# Mutating a minibinder against a gamma-glutamylcyclotransferase family protein

The binder covers a surface of loops and helix edges, where acidic side chains and an arginine lie among aliphatic and aromatic ones. This surface belongs to a gamma-glutamylcyclotransferase family protein from a Planctomycetaceae bacterium, and the 76-residue binder meets it with its second and third helices.

Target sequence: MFPHDTPDPARTLIFAYGTLMRGECRHQYLDNQQFLGEALTLPKYRLVNCGTYPGLLDAPESGQSVYGEVWAVSAACKRVLDEVEGVDDKLYEARTVQLGSQFAASPVIAYFYLPDASALPVIDPDWRKFSST

Starting binder: DERAFRALIDFLARLLAANPDDDPFMEIIRRRVERQINKLREELKEGEDTARAFIILLDLFIDYYRALARYRERAQ

A model of the two together, with the target as the first chain:
Amino acid sequence: MFPHDTPDPARTLIFAYGTLMRGECRHQYLDNQQFLGEALTLPKYRLVNCGTYPGLLDAPESGQSVYGEVWAVSAACKRVLDEVEGVDDKLYEARTVQLGSQFAASPVIAYFYLPDASALPVIDPDWRKFSST
Amino acid sequence: DERAFRALIDFLARLLAANPDDDPFMEIIRRRVERQINKLREELKEGEDTARAFIILLDLFIDYYRALARYRERAQ
């Protein structure tokens, strides 16, 4: 094994659909991590506007395909992302997301929004269209 | 300068406390900032490198003020 390199088996795949994407305001948290490609989710999700950042929700019956990027991140980076996303405070939950194409068989983690989103606006499932305007 | 840095952290903690609310969502956001402040204080006490934790704290404070502005807007 490769304990001193960036060990591939120890890396977590993260689906970034919002502020962590390239060109977005929190992308710095992915510095020195490996970009693997763009991806769309299966049409089982929904994106809502949580203010200056989006929230990903399950929408198994009427969902859309959400645009994002897949990054391989170190364990240290994963811990930082969990802090920033407020996992311990129940703001977001880290769990698997179903992606298409080259990532369909890969266990990829996304941060799902936990608070009540019933009053939040549903937005285009590509955050870049919202943030670039 | 550790003394000045500690004073800055204490100032940020007081800023957080200066905006009370009883909204469950705002409580989540406040707790996130409070947890980061406590982490930074512990790292400082243990003599650890605090740079990363401080950058995260600033980011979470920006989120807090943006959330607070939205809360006040909707409360009107």
């Amino acid at each position: 094994m490769f304990p001193h390199d960036t060990p591939d088996p120890a890396r977590t795949l993260i689906f970034a659909y919002g502020t962590l994407m390239r060109g977005e305001c929190r992308h710095q948290y992915l510095d020195n991590q490996q970009f693997l490609g763009e991806a769309l989710t299966l049409p089982k999700y929904r994106l809502v506007n949580c203010g200056t950042y989006p929230g990903l929700l399950d929408a198994p019956e009427s969902g859309q395909s959400v645009y994002g990027e897949v990054w391989a991140v170190s364990a240290a980076c994963k811990r930082v992302l969990d802090e920033v996303e407020g996992v311990d405070d129940k703001l977001y939950e880290a769990r698997t997301v179903q992606l298409g194409s080259q990532f369909a068989a890969s266990p990829v983690i996304a941060y799902f929004y936990l608070p009540d989103a019933s009053a939040l606006p549903v937005i285009d499932p590509d955050w870049r269209k919202f943030s670039s305007t | 300068d550790e003394r000045a840095f500690r004073a800055l952290i204490d100032f940020l903690a007081r800023l957080l406390a200066a905006n009370p609310d009883d909204d469950p969502f705002m409580e989540i956001i406040r707790r996130r900032v409070e947890r980061q402040i406590n982490k930074l204080r512990e790292e400082l006490k243990e003599g650890e490198d605090t740079a990363r934790a401080f950058i995260i704290l600033l980011d979470l404070f920006i989120d807090y003020y943006r959330a607070l502005a939205r809360y006040r807007e909707r409360a009107q």

All structures and effects here are model predictions, untested by experiment. Every mutation is in the binder, and each mutant is made from, and compared with, the best design so far.

## Arg32→Gly

Arg32, in helix 2, hydrogen-bonds to the target's Val84 backbone and contacts Gly86 and Leu91, close to the like-charged Arg26. Is Arg32→Gly predicted to be affinity-enhancing, affinity-reducing or neutral?

Prediction: Affinity-reducing. No reliable binding pose emerges. Glycine removes the hydrogen-bonding side chain and may also loosen the helix.

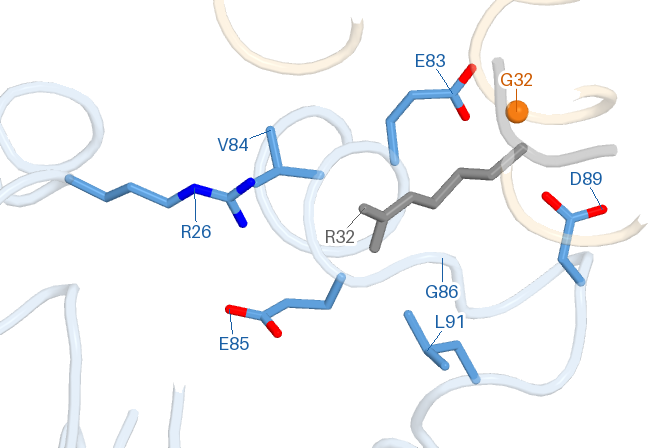
Arg32→Gly near target Arg26, Val84, Gly86 and Leu91, with the old side chain gray, the new residue orange and target residues blue. Each close-up shows one of several predicted models, with close polar atoms joined by dashes; some don't hold up in repeat predictions, and the text doesn't count them.

## Phe25→Tyr

Phe25, in helix 2, rests against the target's Leu91 and Pro115. Does Phe25→Tyr reduce predicted affinity?

Prediction: Yes, affinity seems to decrease. The mutant's placement is uncertain, but a hydroxyl may suit this nonpolar patch poorly.

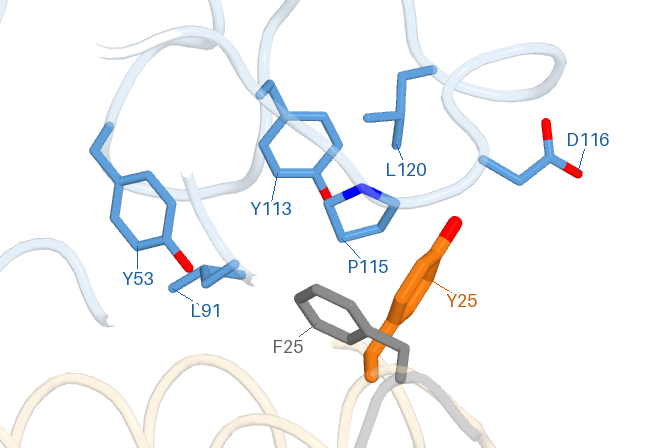
Phe25→Tyr, overlaid on the earlier pose, near target Leu91 and Pro115.

## Arg32→Asn

Arg32 reaches the target's Val84 backbone, Gly86 and Leu91. Does Arg32→Asn raise modelled binding?

Prediction: It doesn't; it lowers it sharply, leaving no dependable pose. Asparagine can donate hydrogen bonds but, like glycine, probably lacks the reach.

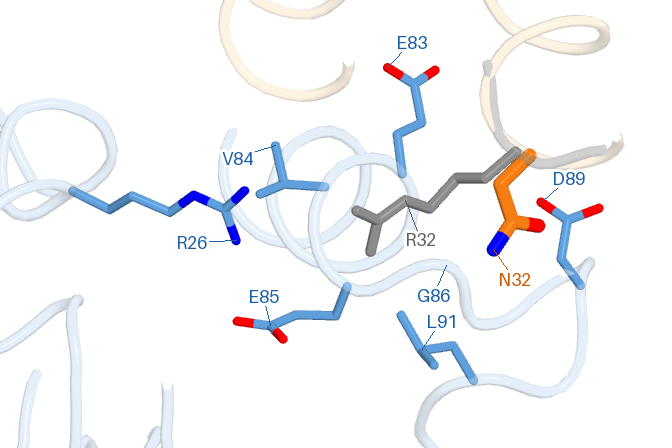
Arg32→Asn, overlaid on the earlier pose, near target Val84, Gly86 and Leu91.

## Arg35→His

Arg35, in helix 2, forms a salt bridge with the target's Asp89. How would you classify the predicted effect of Arg35→His on affinity?

Prediction: Affinity-reducing. The complex cannot be modelled with confidence. Histidine, shorter and mostly uncharged, is probably a poor partner for the aspartate.

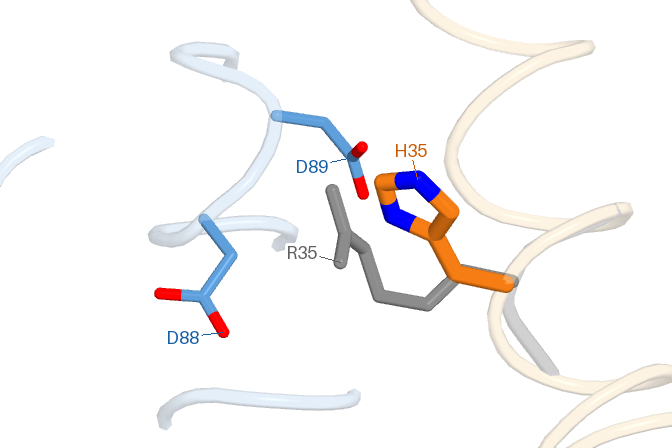
Arg35→His, overlaid on the earlier pose, near target Asp88 and Asp89.

## Gln36→Ala

Gln36, in helix 2, only grazes the target's Glu83. Does Gln36→Ala reduce predicted affinity?

Prediction: No, affinity seems to increase greatly, and this becomes the best design so far. Alanine also just brushes Glu83. Binder Arg31 now packs against target Asp89, while binder Asp63 loses its salt bridge to target Arg26 and binder Arg66 its packing on target Thr52. These shifts hardly explain the gain; alanine may stabilize the helix.

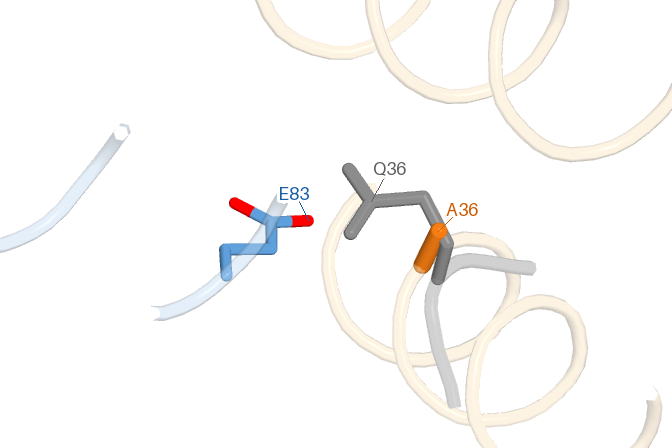
Gln36→Ala beside target Glu83.

## Arg31→Ala

Arg31, in helix 2, lies against the target's Asp89, making a salt bridge and a backbone hydrogen bond. Does Arg31→Ala raise modelled binding?

Prediction: It doesn't; it lowers it greatly. Alanine makes no lasting contact. The salt bridge from binder Asp63 to target Arg26 returns, but apparently cannot replace this hold on the acidic loop.

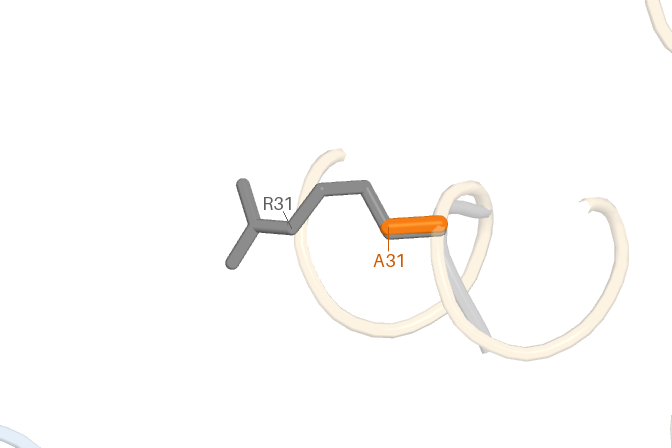
Arg31→Ala, with the old binder overlaid on the new pose and no target residue close enough to draw.

## Ala53→Ser

Binder Ala53, in helix 3, has no persistent target contact. Is Ala53→Ser expected to enhance affinity, reduce it or leave it alone?

Prediction: Affinity-enhancing. Gln36→Ala/Ala53→Ser is now the best design so far. Serine also makes no regular contact, and binder Arg70 stops touching target Gly51, so the contacts leave the improvement unexplained.

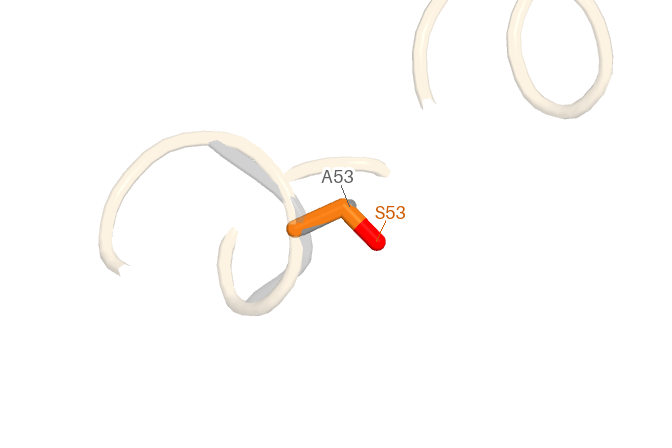
Ala53→Ser, with no target residue close enough to draw.

## Phe25→Tyr on the new background

Phe25 still contacts the target's Leu91 and Pro115. With Ala36 and Ser53 in the binder, does Phe25→Tyr reduce predicted affinity?

Prediction: Yes, it seems to fall steeply, again without a trustworthy pose. Losses on both backgrounds suggest that this patch prefers a ring with no polar tip.

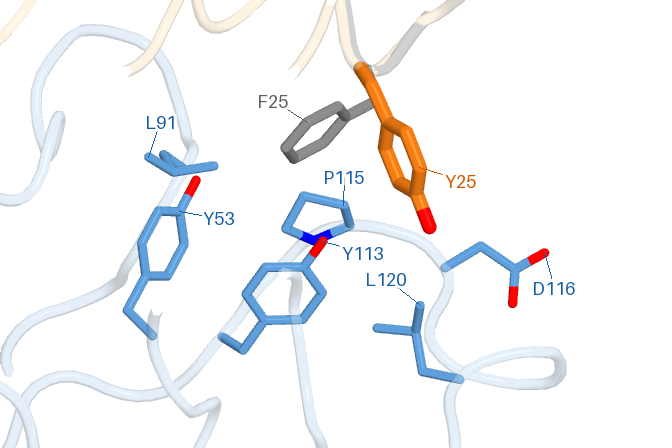
Phe25→Tyr, overlaid on the preceding design's pose, near target Leu91 and Pro115.

## Arg74→Glu

Arg74, late in helix 3, makes no sustained contact with the target. Does Arg74→Glu raise modelled binding?

Prediction: It doesn't; it lowers it. Glutamate makes no such contact either. Reversing the charge might weaken attraction to the acidic surface, but no direct interaction accounts for the loss.

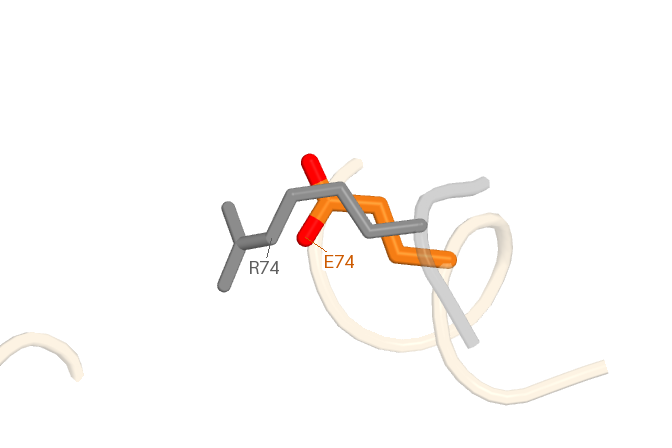
Arg74→Glu, with no target residue near enough to show.

## Ala67→Leu

Ala67, in helix 3, does not consistently touch the target. How would you classify the predicted effect of Ala67→Leu on affinity?

Prediction: Neutral, so it is not carried forward. Leucine reaches the target's Gly51, Thr52 and Tyr53. Binder Asp63 and Arg66 also gain contacts with Thr52, and binder Arg70 with Gly51. Extra contact along this loop seems to add little.

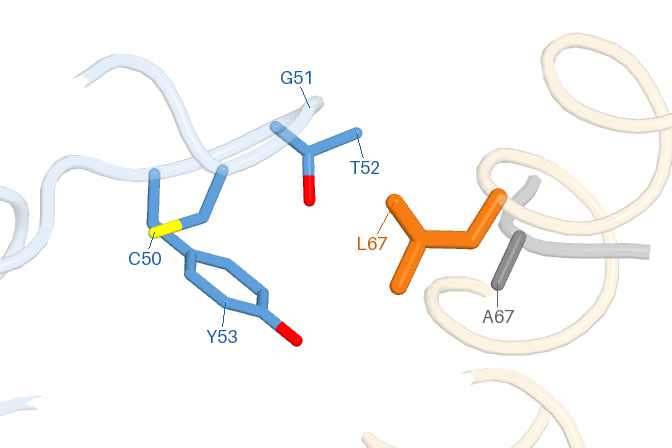
Ala67→Leu beside target Gly51, Thr52 and Tyr53.

## Arg35→Lys

Arg35 now lies against the target's Asp88 as well as pairing with Asp89. Does Arg35→Lys reduce predicted affinity?

Prediction: Yes, affinity seems to drop sharply. Lysine keeps the salt bridge but packs against Asp89 instead of Asp88. Binder Arg32 shifts away from target Arg26, engaging Asp89 and the Glu83 backbone. Charge alone appears insufficient; arginine's length and flat guanidinium group may matter too.

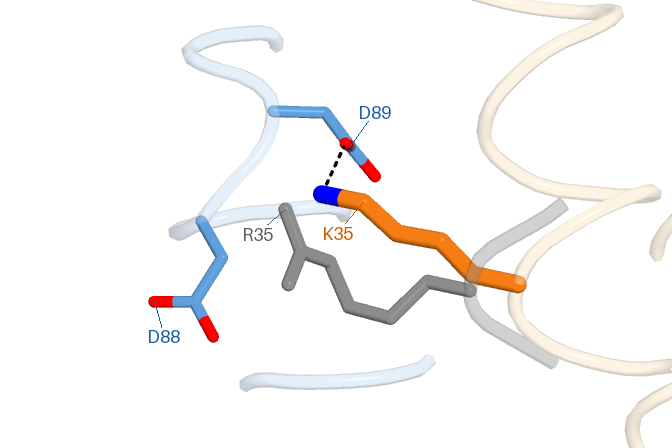
Arg35→Lys beside target Asp88 and Asp89.

## Asp59→Thr

Asp59, in helix 3, forms a salt bridge with the target's Arg26 and both contacts and hydrogen-bonds to its Tyr29. Does Asp59→Thr raise modelled binding?

Prediction: It doesn't; it lowers it greatly, and no convincing pose is found. Uncharged threonine cannot form the salt bridge, which probably anchors this helix.

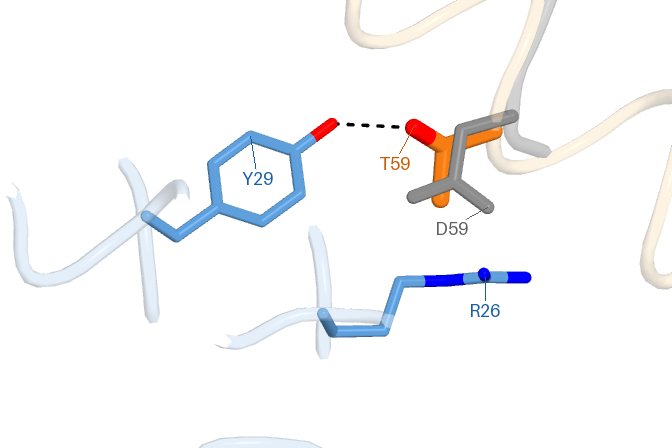
Asp59→Thr near target Arg26 and Tyr29.

## Ile29→Thr

Binder Ile29, in helix 2, sits against the target's Leu91. Is Ile29→Thr predicted to be affinity-enhancing, affinity-reducing or neutral?

Prediction: Strongly affinity-reducing. Threonine loses the contact, and binder Arg35 leaves target Asp88. Binder Arg32 picks up target Asp89 and Leu91, and binder Arg52 reaches target Val80, without making up the loss. A smaller, polar side chain probably covers Leu91 poorly.

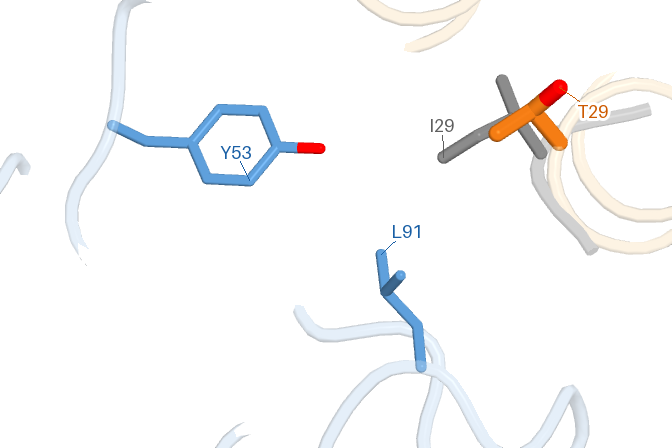
Ile29→Thr near target Tyr53 and Leu91.

## Arg35→Ser

Arg35 spans the target's Asp88 and Asp89. Does Arg35→Ser reduce predicted affinity?

Prediction: Yes, it seems to decrease greatly. Serine scarcely reaches Asp89. Despite new packing elsewhere, binder Phe25 loses target Leu91 and binder Asp59 stops packing on target Tyr29. Like histidine and lysine, serine apparently cannot hold this loop as arginine does.

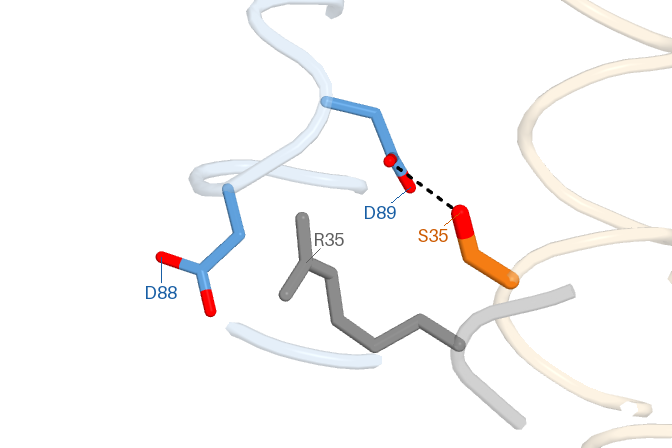
Arg35→Ser near target Asp88 and Asp89.

## Ile56→Leu

Ile56, in helix 3, nestles against the target's Tyr29 and Val80. Does Ile56→Leu raise modelled binding?

Prediction: It doesn't; it lowers it substantially. Leucine keeps Tyr29 but trades Val80 for Glu83 and Val84. Since the two side chains are isomers, shape is the likely cause.

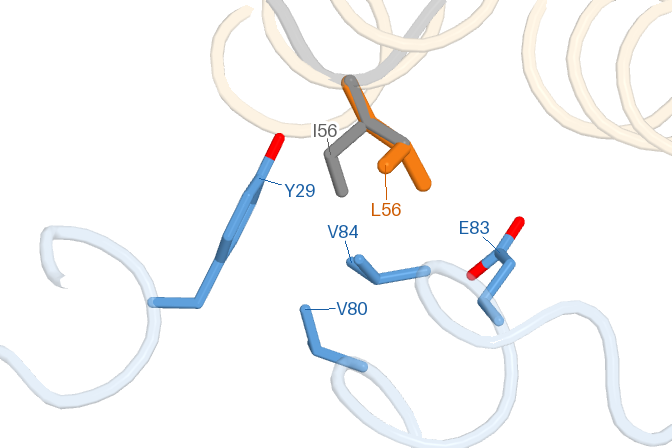
Ile56→Leu among target Tyr29, Val80, Glu83 and Val84.

## Arg66→Tyr

Arg66, in helix 3, only skims the target's Thr52. How would you classify the predicted effect of Arg66→Tyr on affinity?

Prediction: Strongly affinity-reducing. Tyrosine packs against Thr52, and binder Arg32 and Ile56 gain contacts, while binder Arg35 loses target Asp88. The contacts give no clear explanation, though the ring may shift the binder's seating.

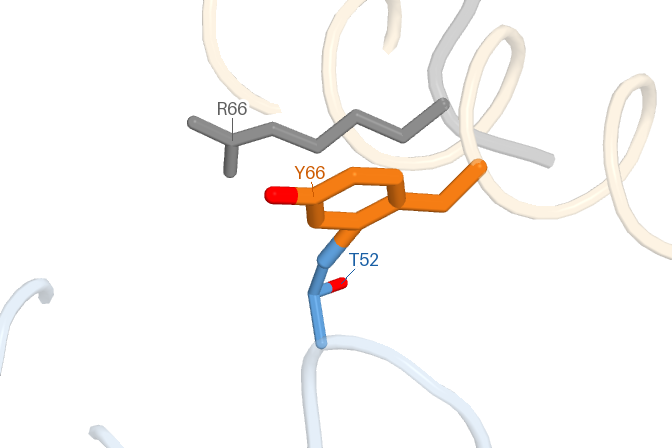
Arg66→Tyr beside target Thr52.

## Asp63→His

Asp63, in helix 3, now touches and hydrogen-bonds to the target's Tyr53. Does Asp63→His reduce predicted affinity?

Prediction: Yes, affinity seems to fall sharply, and the pose becomes uncertain. Histidine may disrupt the hydrogen bond, and it removes a negative charge near target Arg26.

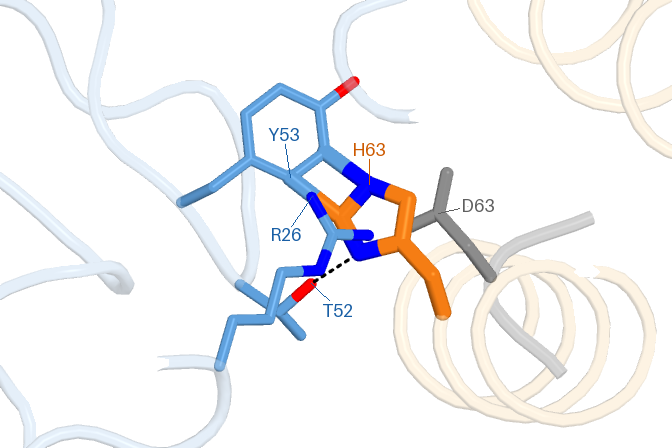
Asp63→His near target Arg26, Thr52 and Tyr53.

## The resulting design

The best design overall is Gln36→Ala/Ala53→Ser. Its interface is modelled with confidence, and its predicted binding is far better than that of the starting binder.

Final binder: DERAFRALIDFLARLLAANPDDDPFMEIIRRRVERAINKLREELKEGEDTARSFIILLDLFIDYYRALARYRERAQ

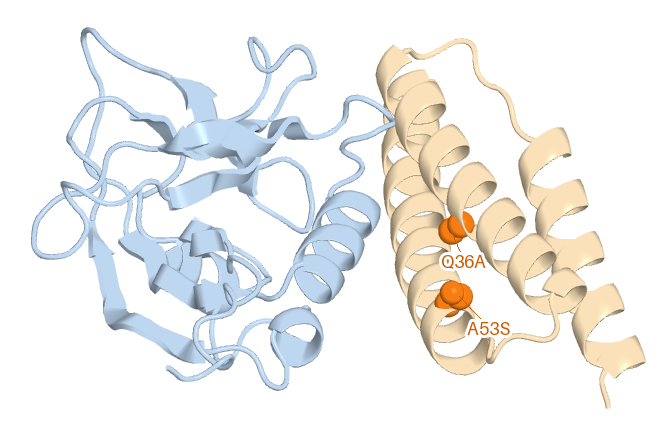
The final complex, with the target pale blue, the binder pale orange and the mutated side chains as orange spheres.

## What this target wants

On helix 2, the predictions favor nonpolar Phe25 and Ile29 over the target's Leu91, with Phe25 also covering Pro115. They favor arginine at binder positions 31, 32 and 35, facing the target's stretch from Val84 to Asp89. Binder Ile28 on target Asp89 and Leu91, and binder Lys39 paired with target Glu83, also belong to the interface but are untested.

On helix 3, they favor Ile56 against the target's Tyr29 and Val80, Asp59 for its Arg26 and Tyr29, and Asp63 for its Tyr53. Outside the main contacts, they favor alanine at binder position 36 and serine at 53, for reasons that remain uncertain.

The models argue against adding polarity over target Leu91, shortening the interface arginines, replacing either aspartate, or putting tyrosine at binder position 66 or glutamate at 74. Even conservative swaps such as Arg35→Lys and Ile56→Leu are predicted to be costly, and added contacts alone do not ensure stronger predicted binding.